Interviewer: The target is a thioesterase domain-containing protein from Agaricales, possibly a single domain of it: MATSTNAPPHALQHKGRPHFDTSQVAGNAPEEIKRVLGDPRTFFASFLKPGERPLNGFGKDIMERMTVTELSILQKAEEPEKMEGRAVLEVDVSEDMVNGGGNIHGGCSAFLIDMASSFALTALNLYETGRKHPSVSQSLNVVYHSPAAIGERIRLVNTTLTVGKRTESVRTESTPSFFNPLRIRFSLGSDQIWNVTHHRLVASGVHIKMMPSKPKANL

The starting binder is a nanobody: QVQLQESGGGLVQPGGSLRLSCAASGRIFSDYSMSWFRQAPGKEREFVATASSIEGRTFYADSVQGRFTVSRDNAKNTVYLQMNSLKPEDTAVYYCAIGDLLSPPDDPDYWGQGTQVTVSS

The predicted pose of the binder on its target:
């Protein structure tokens, strides 16, 4: 199968393109952050290396239907010298998101929390460090509260609770090691899915993300 | 196409100062960040500092915090690195780099050719 060199020009291939209308994104995040995170397609394309072809990954069609409605960098109420990232996304429940009873599948809710929490974390990292940091999920704890049926609209509300470097006391408590534990960037986030049509909480979760381990190369 | 040209490197005694400049030729978008990296012989290239596209925001590696200052002049498409209180461990080739906010930290869009900084008595 030959790859066409006439693939349509995409905003996703031109980094820094200013065409996205940020006026649709509420919140106080800097405009530069809204331009790169306000369109989910731009954010997801940023993980492709030059020349890589996009994959039809898990949940791709769902992610492409989502809209980012808010991006904010907020002062934490109980820790006023610290900031938190906030991202709000919305999507309608469609047939590809439901269980056999026509309500959002619990696995889909977990996927949405996993994916959407990355927007809040990335917004905060861009603001605080100027860079997107790679991360992987270490744990996801989800509590399911009520259903959302096909045709109902859901809102994903995601905030970072803690972002930092872990200085593991476990390593200092158990061994007098001359190789101190590596600092590992981590984040803890609070995530909620709301049924906007019926004003009920659908799911809530806590997500822990960690900097990926460097692969051991035999080269 | 963007080309980056570093200048200002050289030999300096410990405790001394140097100012690096990096001029970009070609089209630079306002949402690109301009950064400095360095690579000592036999070591991996490491981040030093960024003048973010988010106006007014600058970021530093822990090892240079308080000693180095990054700034940018968007009218001249130039980023600067003021290096004070230099130590022998600052000896490296310093590279200018640019990338948008979503570029991976270790894979910016464009790299300069580098300029040598040597700190020795």
């Amino acid at each position: 199968m030959a790859t066409s060199t006439n693939a349509p020009p995409h905003a996703l291939q031109h980094k820094g393109r200013p065409h996205f209308d940020t006026s649709q994104v509420a919140g106080n995040a800097p405009e530069e952050i809204k331009r790169v995170l306000g369109d989910p397609r731009t954010f997801f394309a940023s993980f492709l290396k030059p020349g890589e072809r996009p994959l039809n990954g898990f949940g791709k069609d769902i992610m492409e239907r989502m809209t980012v409605t808010e991006l904010s960098i907020l002062q934490k109420a109980e820790e006023p010298e610290k900031m938190e990232g906030r991202a709000v996304l919305e999507v309608d429940v469609s047939e590809d998101m439901v269980n056999g009873g026509g309500n959002i599948h619990g696995g889909c809710s977990a996927f949405l929390i996993d994916m959407a929490s990355s927007f809040a974390l990335t917004a905060l990292n861009l603001y605080e460090t100027g860079r997107k940091h790679p991360s992987v999920s270490q744990s996801l704890n989800v509590v399911y509260h009520s259903p959302a049926a096909i045709g109902e609209r859901i809102r994903l509300v995601n905030t970072t609770l803690t972002v930092g470097k872990r200085t593991e006391s476990v390593r200092t408590e158990s061994t007098p090691s001359f190789f101190n534990p590596l600092r590992i960037r981590f984040s803890l986030g609070s995530d909620q899915i709301w049924n906007v049509t019926h004003h009920r909480l659908v799911a809530s979760g806590v997500h822990i993300k960690m900097m990926p381990s460097k692969p051991k190369a035999n080269l | 196409q963007v080309q980056l040209q570093e200048s200002g490197g050289g030999l300096v005694q410990p405790g001394g100062s140097l100012r690096l400049s990096c001029a970009a030729s070609g089209r630079i978008f306002s949402d690109y960040s301009m950064s400095w990296f360095r690579q000592a012989p036999g070591k991996e290239r490491e981040f030093v500092a960024t003048a973010s596209s988010i106006e007014g925001r600058t970021f530093y590696a822990d090892s240079v915090q308080g000693r180095f200052t990054v700034s940018r002049d968007n009218a001249k498409n130039t980023v600067y690195l003021q290096m004070n209180s230099l130590k022998p461990e600052d000896t490296a080739v310093y590279y200018c780099a640019i990338g948008d906010l979503l570029s991976p930290p270790d894979d910016p869009d464009y790299w300069g050719q580098g300029t040598q900084v040597t700190v020795s008595s």

Where does it sit?

Designer: Against target helices bearing Val36, Phe43 and Leu126, and the loop around Gly130. Numbering runs sequentially along each chain, not by an antibody scheme. Every structure and outcome here is a computed prediction, not a laboratory measurement.

Interviewer: With leucine in place of the binder's Arg57, in CDR2, how does binding compare with the start?

Designer: It is predicted to be far worse. Arg57 lies against the target's Tyr127 and hydrogen-bonds to its backbone. Leucine's side chain cannot donate that bond, which may explain why the variant has no reliable pose.

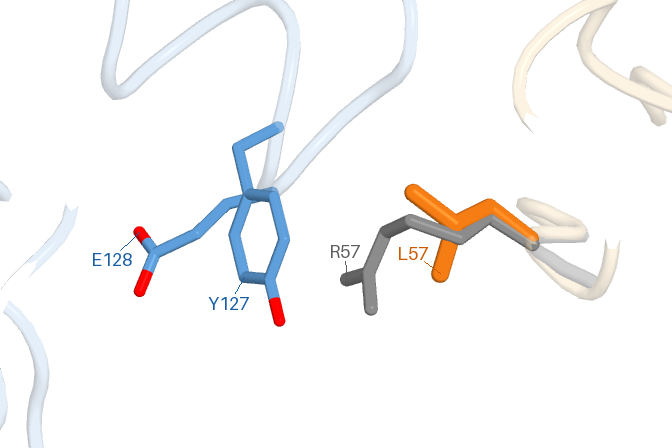
Leucine (orange) in place of Arg57 (gray), overlaid on the earlier pose, with target Tyr127 and Glu128 (blue). The close-ups each come from a single predicted structure, whose polar contacts are dashed; the discussion ignores those that don't recur across predictions.

Interviewer: Do phenylalanine in place of Ile98 and tyrosine in place of Asp109, both in CDR3, help or harm?

Designer: They help, by prediction, making this the best design so far. The pose shifts, and Tyr109 rests on the target's His14, whereas aspartate only grazed Lys15. Neither residue at 98 makes steady target contact. Ring packing may contribute, but the mutations' effects cannot be separated.

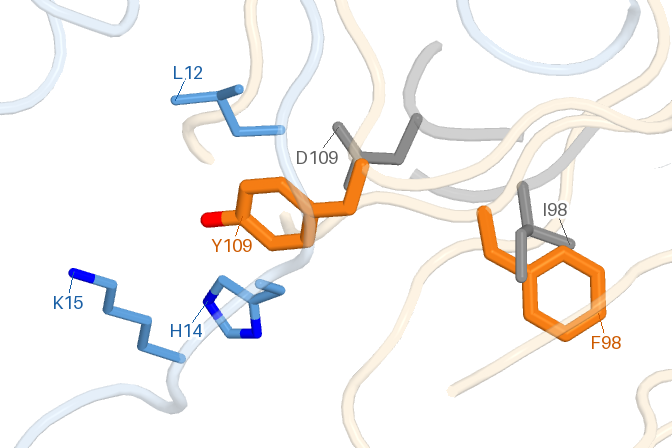
Phenylalanine in place of Ile98 and tyrosine in place of Asp109, with target His14 and Lys15.

Interviewer: Better, worse or a tie: glutamine in place of Pro105 and tyrosine in place of Asp107, in CDR3?

Designer: Worse, as modelled, with no dependable pose. Pro105 packs against the target's Arg131, and Asp107 hydrogen-bonds to its His10. Losing either the proline's rigidity or that bond could be responsible.

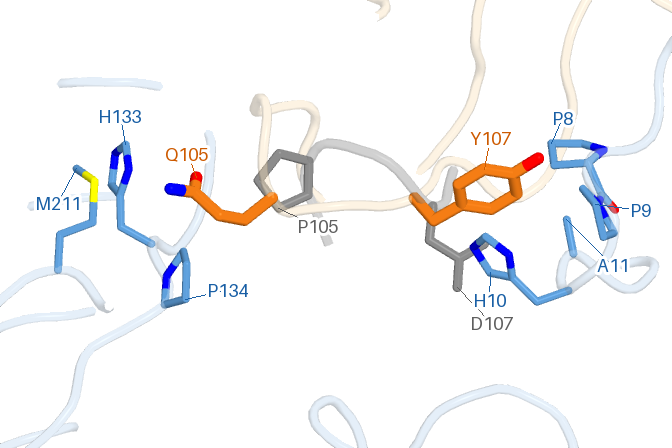
Glutamine in place of Pro105 and tyrosine in place of Asp107, overlaid on the earlier pose, with target His10 and Pro134.

Interviewer: Do glutamine in place of Leu102 and phenylalanine in place of Tyr109 favour binding?

Designer: They are predicted to disfavour it strongly, leaving the pose uncertain. Leu102, in CDR3, nestles against the target's Val36, Phe43 and Ser46, and its backbone hydrogen-bonds to Lys132. Polar glutamine probably suits that largely greasy patch poorly, though Tyr109 also loses its hydroxyl.

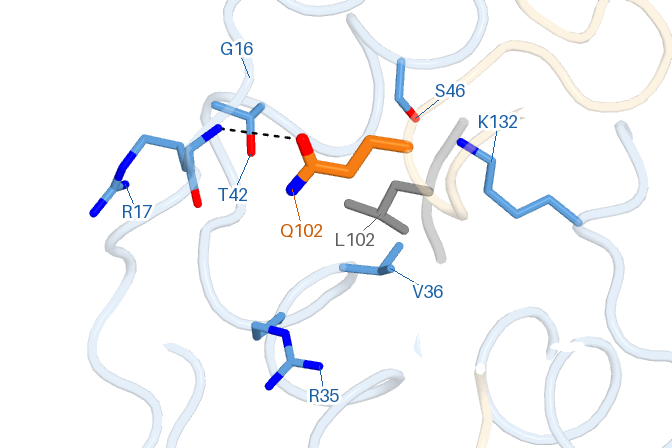
Glutamine in place of Leu102, with target Val36, Ser46 and Lys132.

Interviewer: Good or bad: proline in place of Arg57 and isoleucine in place of Phe59, in CDR2?

Designer: Very bad, the predictions say, and no clear pose emerges. Proline cannot reproduce arginine's hydrogen bonds to the target's Tyr127, and isoleucine lacks the flat ring that covers target residues Glu128 to Gly130. Either loss could matter.

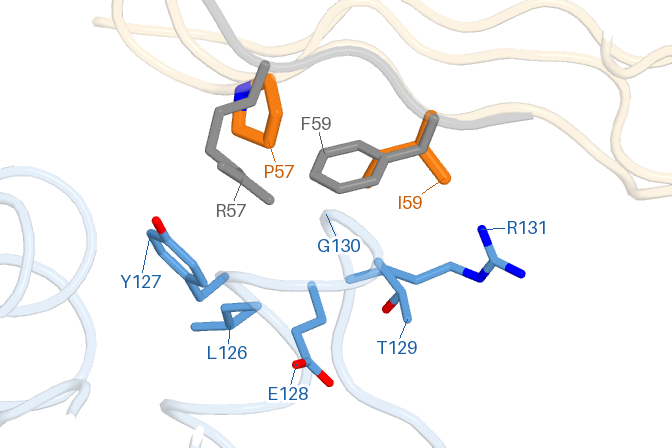
Proline in place of Arg57 and isoleucine in place of Phe59, overlaid on the earlier pose, with target Tyr127 to Gly130.

Interviewer: Weaker or stronger with asparagine in place of Phe59 and threonine in place of Tyr109?

Designer: Much weaker in the model, with no trustworthy placement. Small polar groups replace the rings lying on the target's Glu128 to Gly130 and His14, so lost packing is a plausible cause.

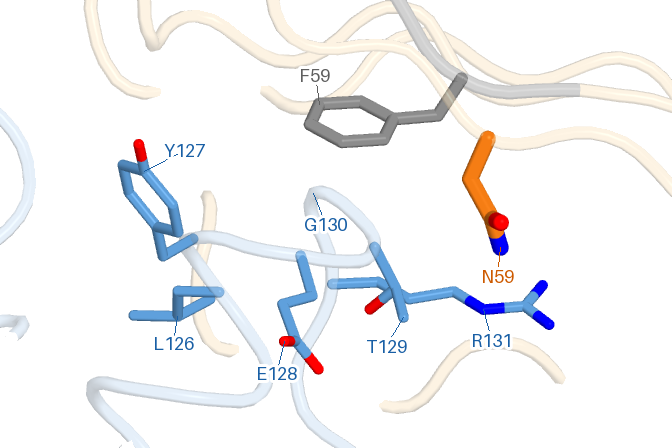
Asparagine in place of Phe59, with target Glu128, Thr129 and Gly130.

Interviewer: How does serine in place of Arg57, with tyrosine in place of Leu102, compare with the best design so far?

Designer: It is expected to bind far worse, and its pose is unresolved. Serine probably cannot reach the target's Tyr127, while tyrosine may crowd the patch around Val36 and Phe43. Losing Arg57 was already costly alone, so this says little about tyrosine.

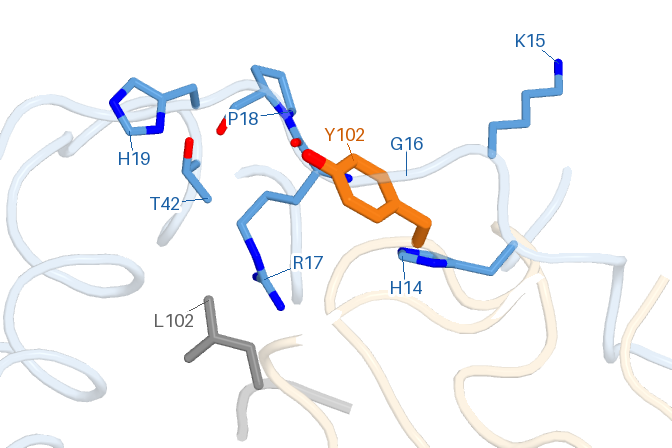
Tyrosine in place of Leu102, overlaid on the earlier pose, with target His14, Arg17 and Thr42.

Interviewer: Do asparagine in place of Ser33, in CDR1, and tyrosine in place of Gly99, in CDR3, help or harm?

Designer: They are predicted to help, and both carry forward. Serine only brushed the target's Gly130; the longer asparagine hydrogen-bonds to its backbone. Tyr99 leans on the target's Arg131, where glycine had no steady contact. As the pose shifts, the binder's Ile54 gains target Leu126, while Leu101 loosens from Glu32 and Leu126, and Leu102 from Phe43. Either mutation could supply the gain.

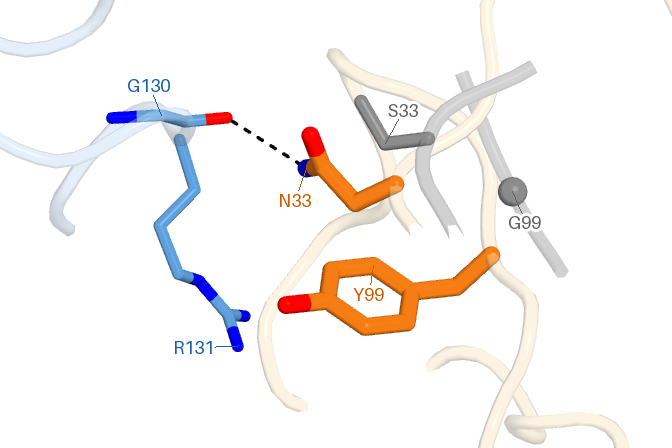
Asparagine in place of Ser33 and tyrosine in place of Gly99, with target Gly130 and Arg131.

Interviewer: Better, worse or a tie: arginine in place of Ser53 and tryptophan in place of Phe59, in CDR2?

Designer: Far worse by computation, without a convincing pose. Ser53 only skims the target's Glu32, and Phe59 covers Glu128 to Gly130. Arginine might seem a good partner for the glutamate, but either larger side chain may lack room.

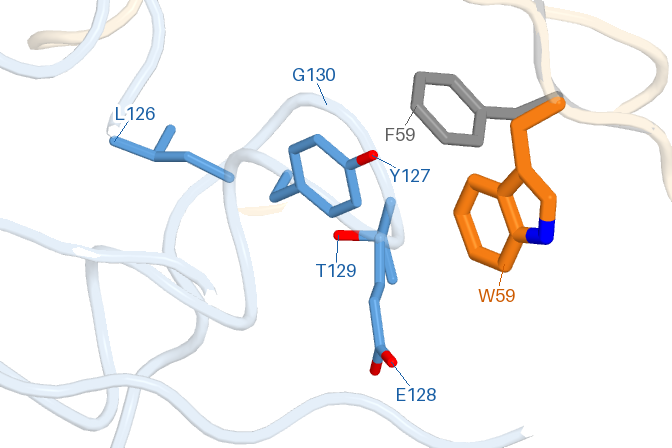
Tryptophan in place of Phe59, overlaid on the earlier pose, with target Glu128 to Gly130.

Interviewer: Do phenylalanine in place of Tyr32, in CDR1, and tyrosine in place of Leu101, in CDR3, favour binding?

Designer: They strongly disfavour it in the predictions. In a shifted pose, Tyr101 turns leucine's glancing contacts into packing against the target's Glu32, Val36 and Leu126, and its backbone hydrogen-bonds to Lys132. Phe32 loses only a faint touch on target Leu12 and Gln13. These contacts don't explain the drop.

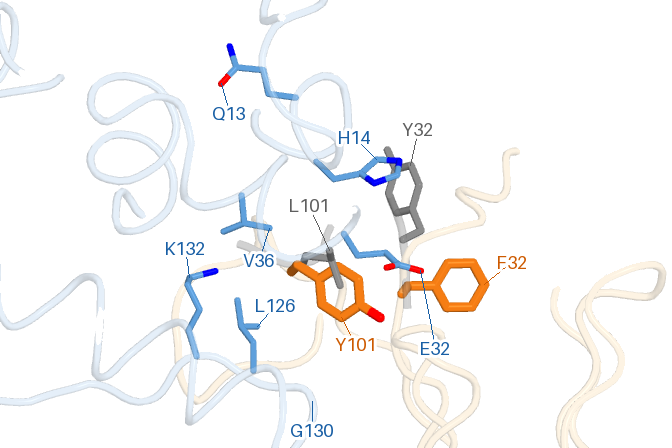
Phenylalanine in place of Tyr32 and tyrosine in place of Leu101, with target Gln13, Glu32, Val36 and Leu126.

Interviewer: Good or bad: glutamate in place of Asp31, in CDR1?

Designer: Bad, as predicted. Both acids form a salt bridge with the target's Arg35, and the binder's Leu101 even gains packing. The extra carbon may force a less favourable fit, since the pose shifts, but the contacts give no clear cause.

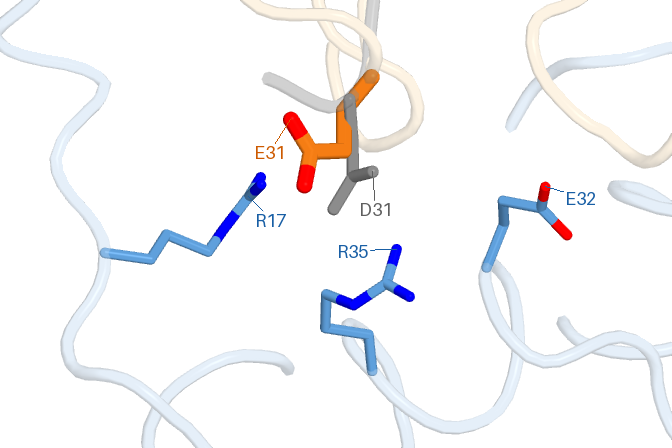
Glutamate in place of Asp31, with target Glu32 and Arg35.

Interviewer: Weaker or stronger with phenylalanine in place of Leu101 and leucine in place of Asp107?

Designer: Predicted to be much weaker, with no settled pose. Leu101 lightly touches the target around Val36 and Leu126, and Asp107 now only grazes target Pro50. Both variants with a ring at 101 fare badly, suggesting a poor fit, but each carries another mutation.

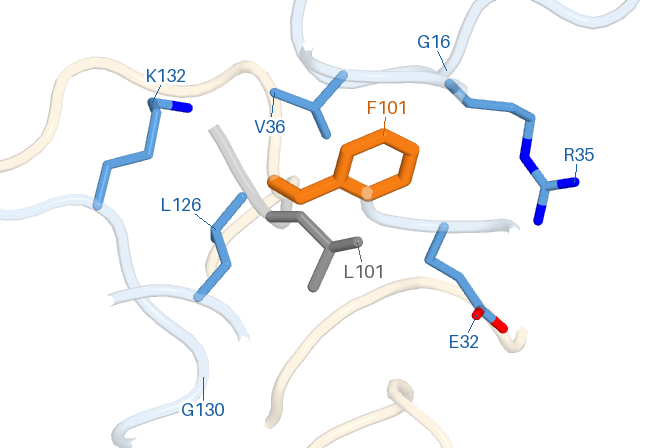
Phenylalanine in place of Leu101, with target Glu32, Val36 and Leu126.

Interviewer: How does binding compare with asparagine in place of Tyr32 and glutamine in place of Asp100, in CDR3?

Designer: It is modelled as far worse, with no credible pose. Asp100 packs on the target's His14 and forms a salt bridge with Arg17, which neutral glutamine cannot keep. Tyr32 hardly meets the target but might support the binder's loops. The cause stays open.

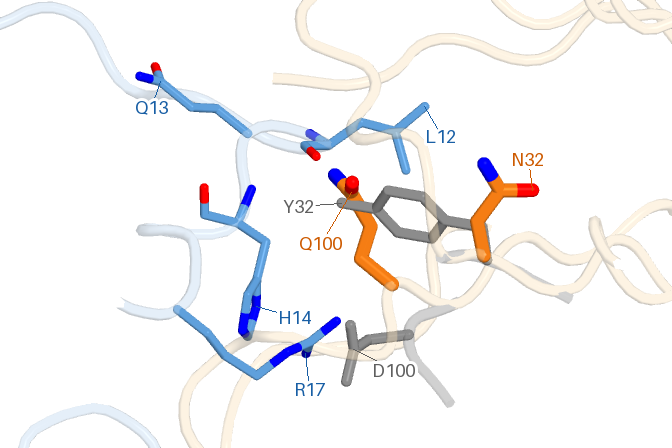
Asparagine in place of Tyr32 and glutamine in place of Asp100, overlaid on the earlier pose, with target Gln13, His14 and Arg17.

Interviewer: Does tryptophan in place of Asp100 help or harm?

Designer: It helps, by prediction, and becomes the best design so far. The pose shifts, and position 100 leaves the target's His14 and Arg17 for Val36, Thr42 and Ser46. The binder's Leu102 also gains packing on target Phe43 and Leu126. The salt bridge appears dispensable when a large ring can bury surface instead, something glutamine cannot match.

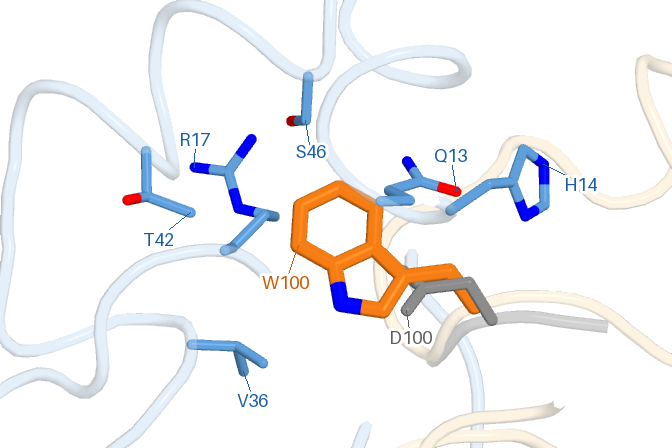
Tryptophan in place of Asp100, with target Arg17, Val36, Thr42 and Ser46.

Interviewer: Better, worse or a tie: tyrosine in place of Pro105 and valine in place of Pro108, in CDR3?

Designer: A predicted tie, so neither is kept. The pose shifts, but tyrosine rests on the target's Pro134 as proline did. Val108 packs on target Lys49, where proline only brushed His10 and Pro50. These prolines seem replaceable, at least together.

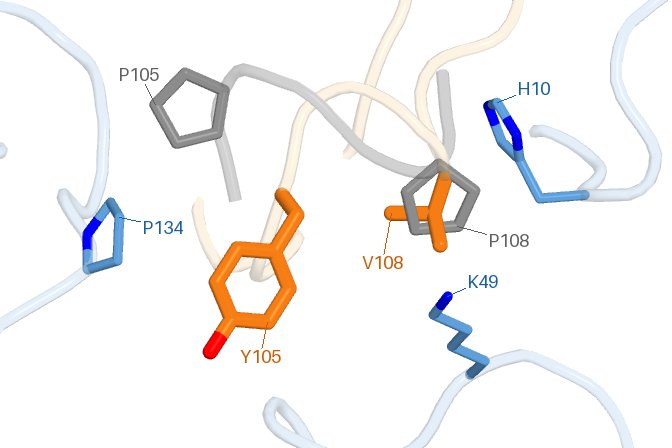
Tyrosine in place of Pro105 and valine in place of Pro108, with the old binder overlaid on the new pose and target Lys49 and Pro134.

Interviewer: Does tryptophan in place of Tyr99 favour binding?

Designer: It disfavours it in the model. Tryptophan packs on the target's Arg131, which tyrosine now barely reaches, but the pose shifts. The binder's Arg57 loses a hydrogen bond to Tyr127, its Trp100 leaves Val36, and its Glu55 moves from Pro30 toward the like-charged Glu32. Those costs probably outweigh the added packing.

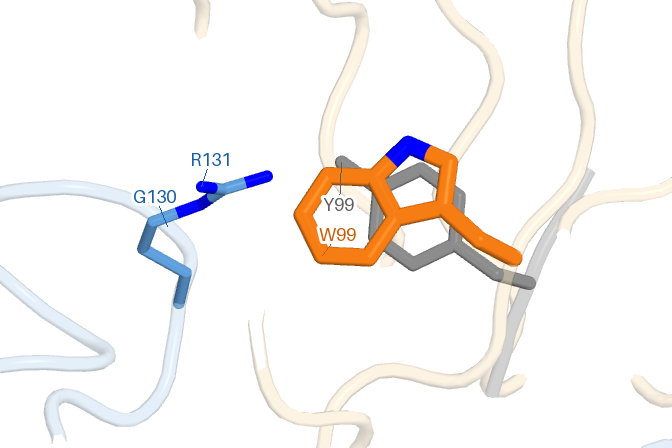
Tryptophan in place of Tyr99, with target Gly130 and Arg131.

Interviewer: Which design is best overall?

Designer: The one carrying Asn33, Phe98, Tyr99, Trp100 and Tyr109. It is predicted to bind far better than the start, with moderate confidence in its interface: QVQLQESGGGLVQPGGSLRLSCAASGRIFSDYNMSWFRQAPGKEREFVATASSIEGRTFYADSVQGRFTVSRDNAKNTVYLQMNSLKPEDTAVYYCAFYWLLSPPDDPYYWGQGTQVTVSS

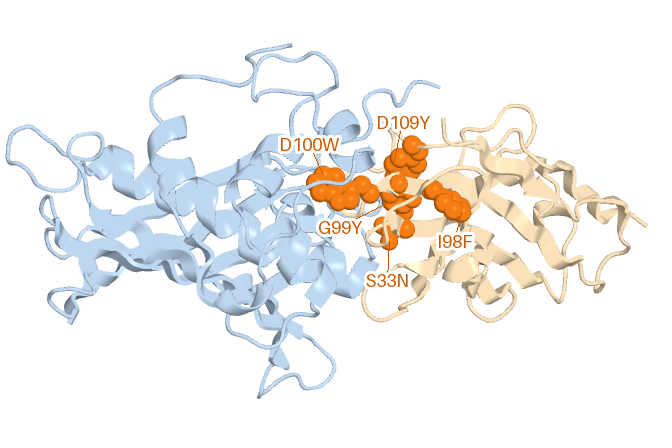
The final complex, with the target pale blue, the binder pale orange and the changed side chains as orange spheres.

Interviewer: What does this target want from a binder?

Designer: The predictions favour hydrophobic CDR3 side chains against the target's helices: tryptophan at 100 on Val36, Thr42 and Ser46, and leucine at 102 among Val36, Leu37, Phe43 and Leu126. In CDR2, they favour arginine at 57 hydrogen-bonding to the target's Tyr127, and phenylalanine at 59 over Glu128 to Gly130. In CDR1, a short aspartate at 31 pairs with target Arg35, and asparagine at 33 reaches the Gly130 backbone.

They argue against removing Arg57, lengthening Asp31 or enlarging Tyr99. Replacing Phe59 or Leu102, or putting a ring at 101, also looks risky, though that evidence comes from paired mutations. Extra bulk seems useful only where it leaves the existing anchors in place.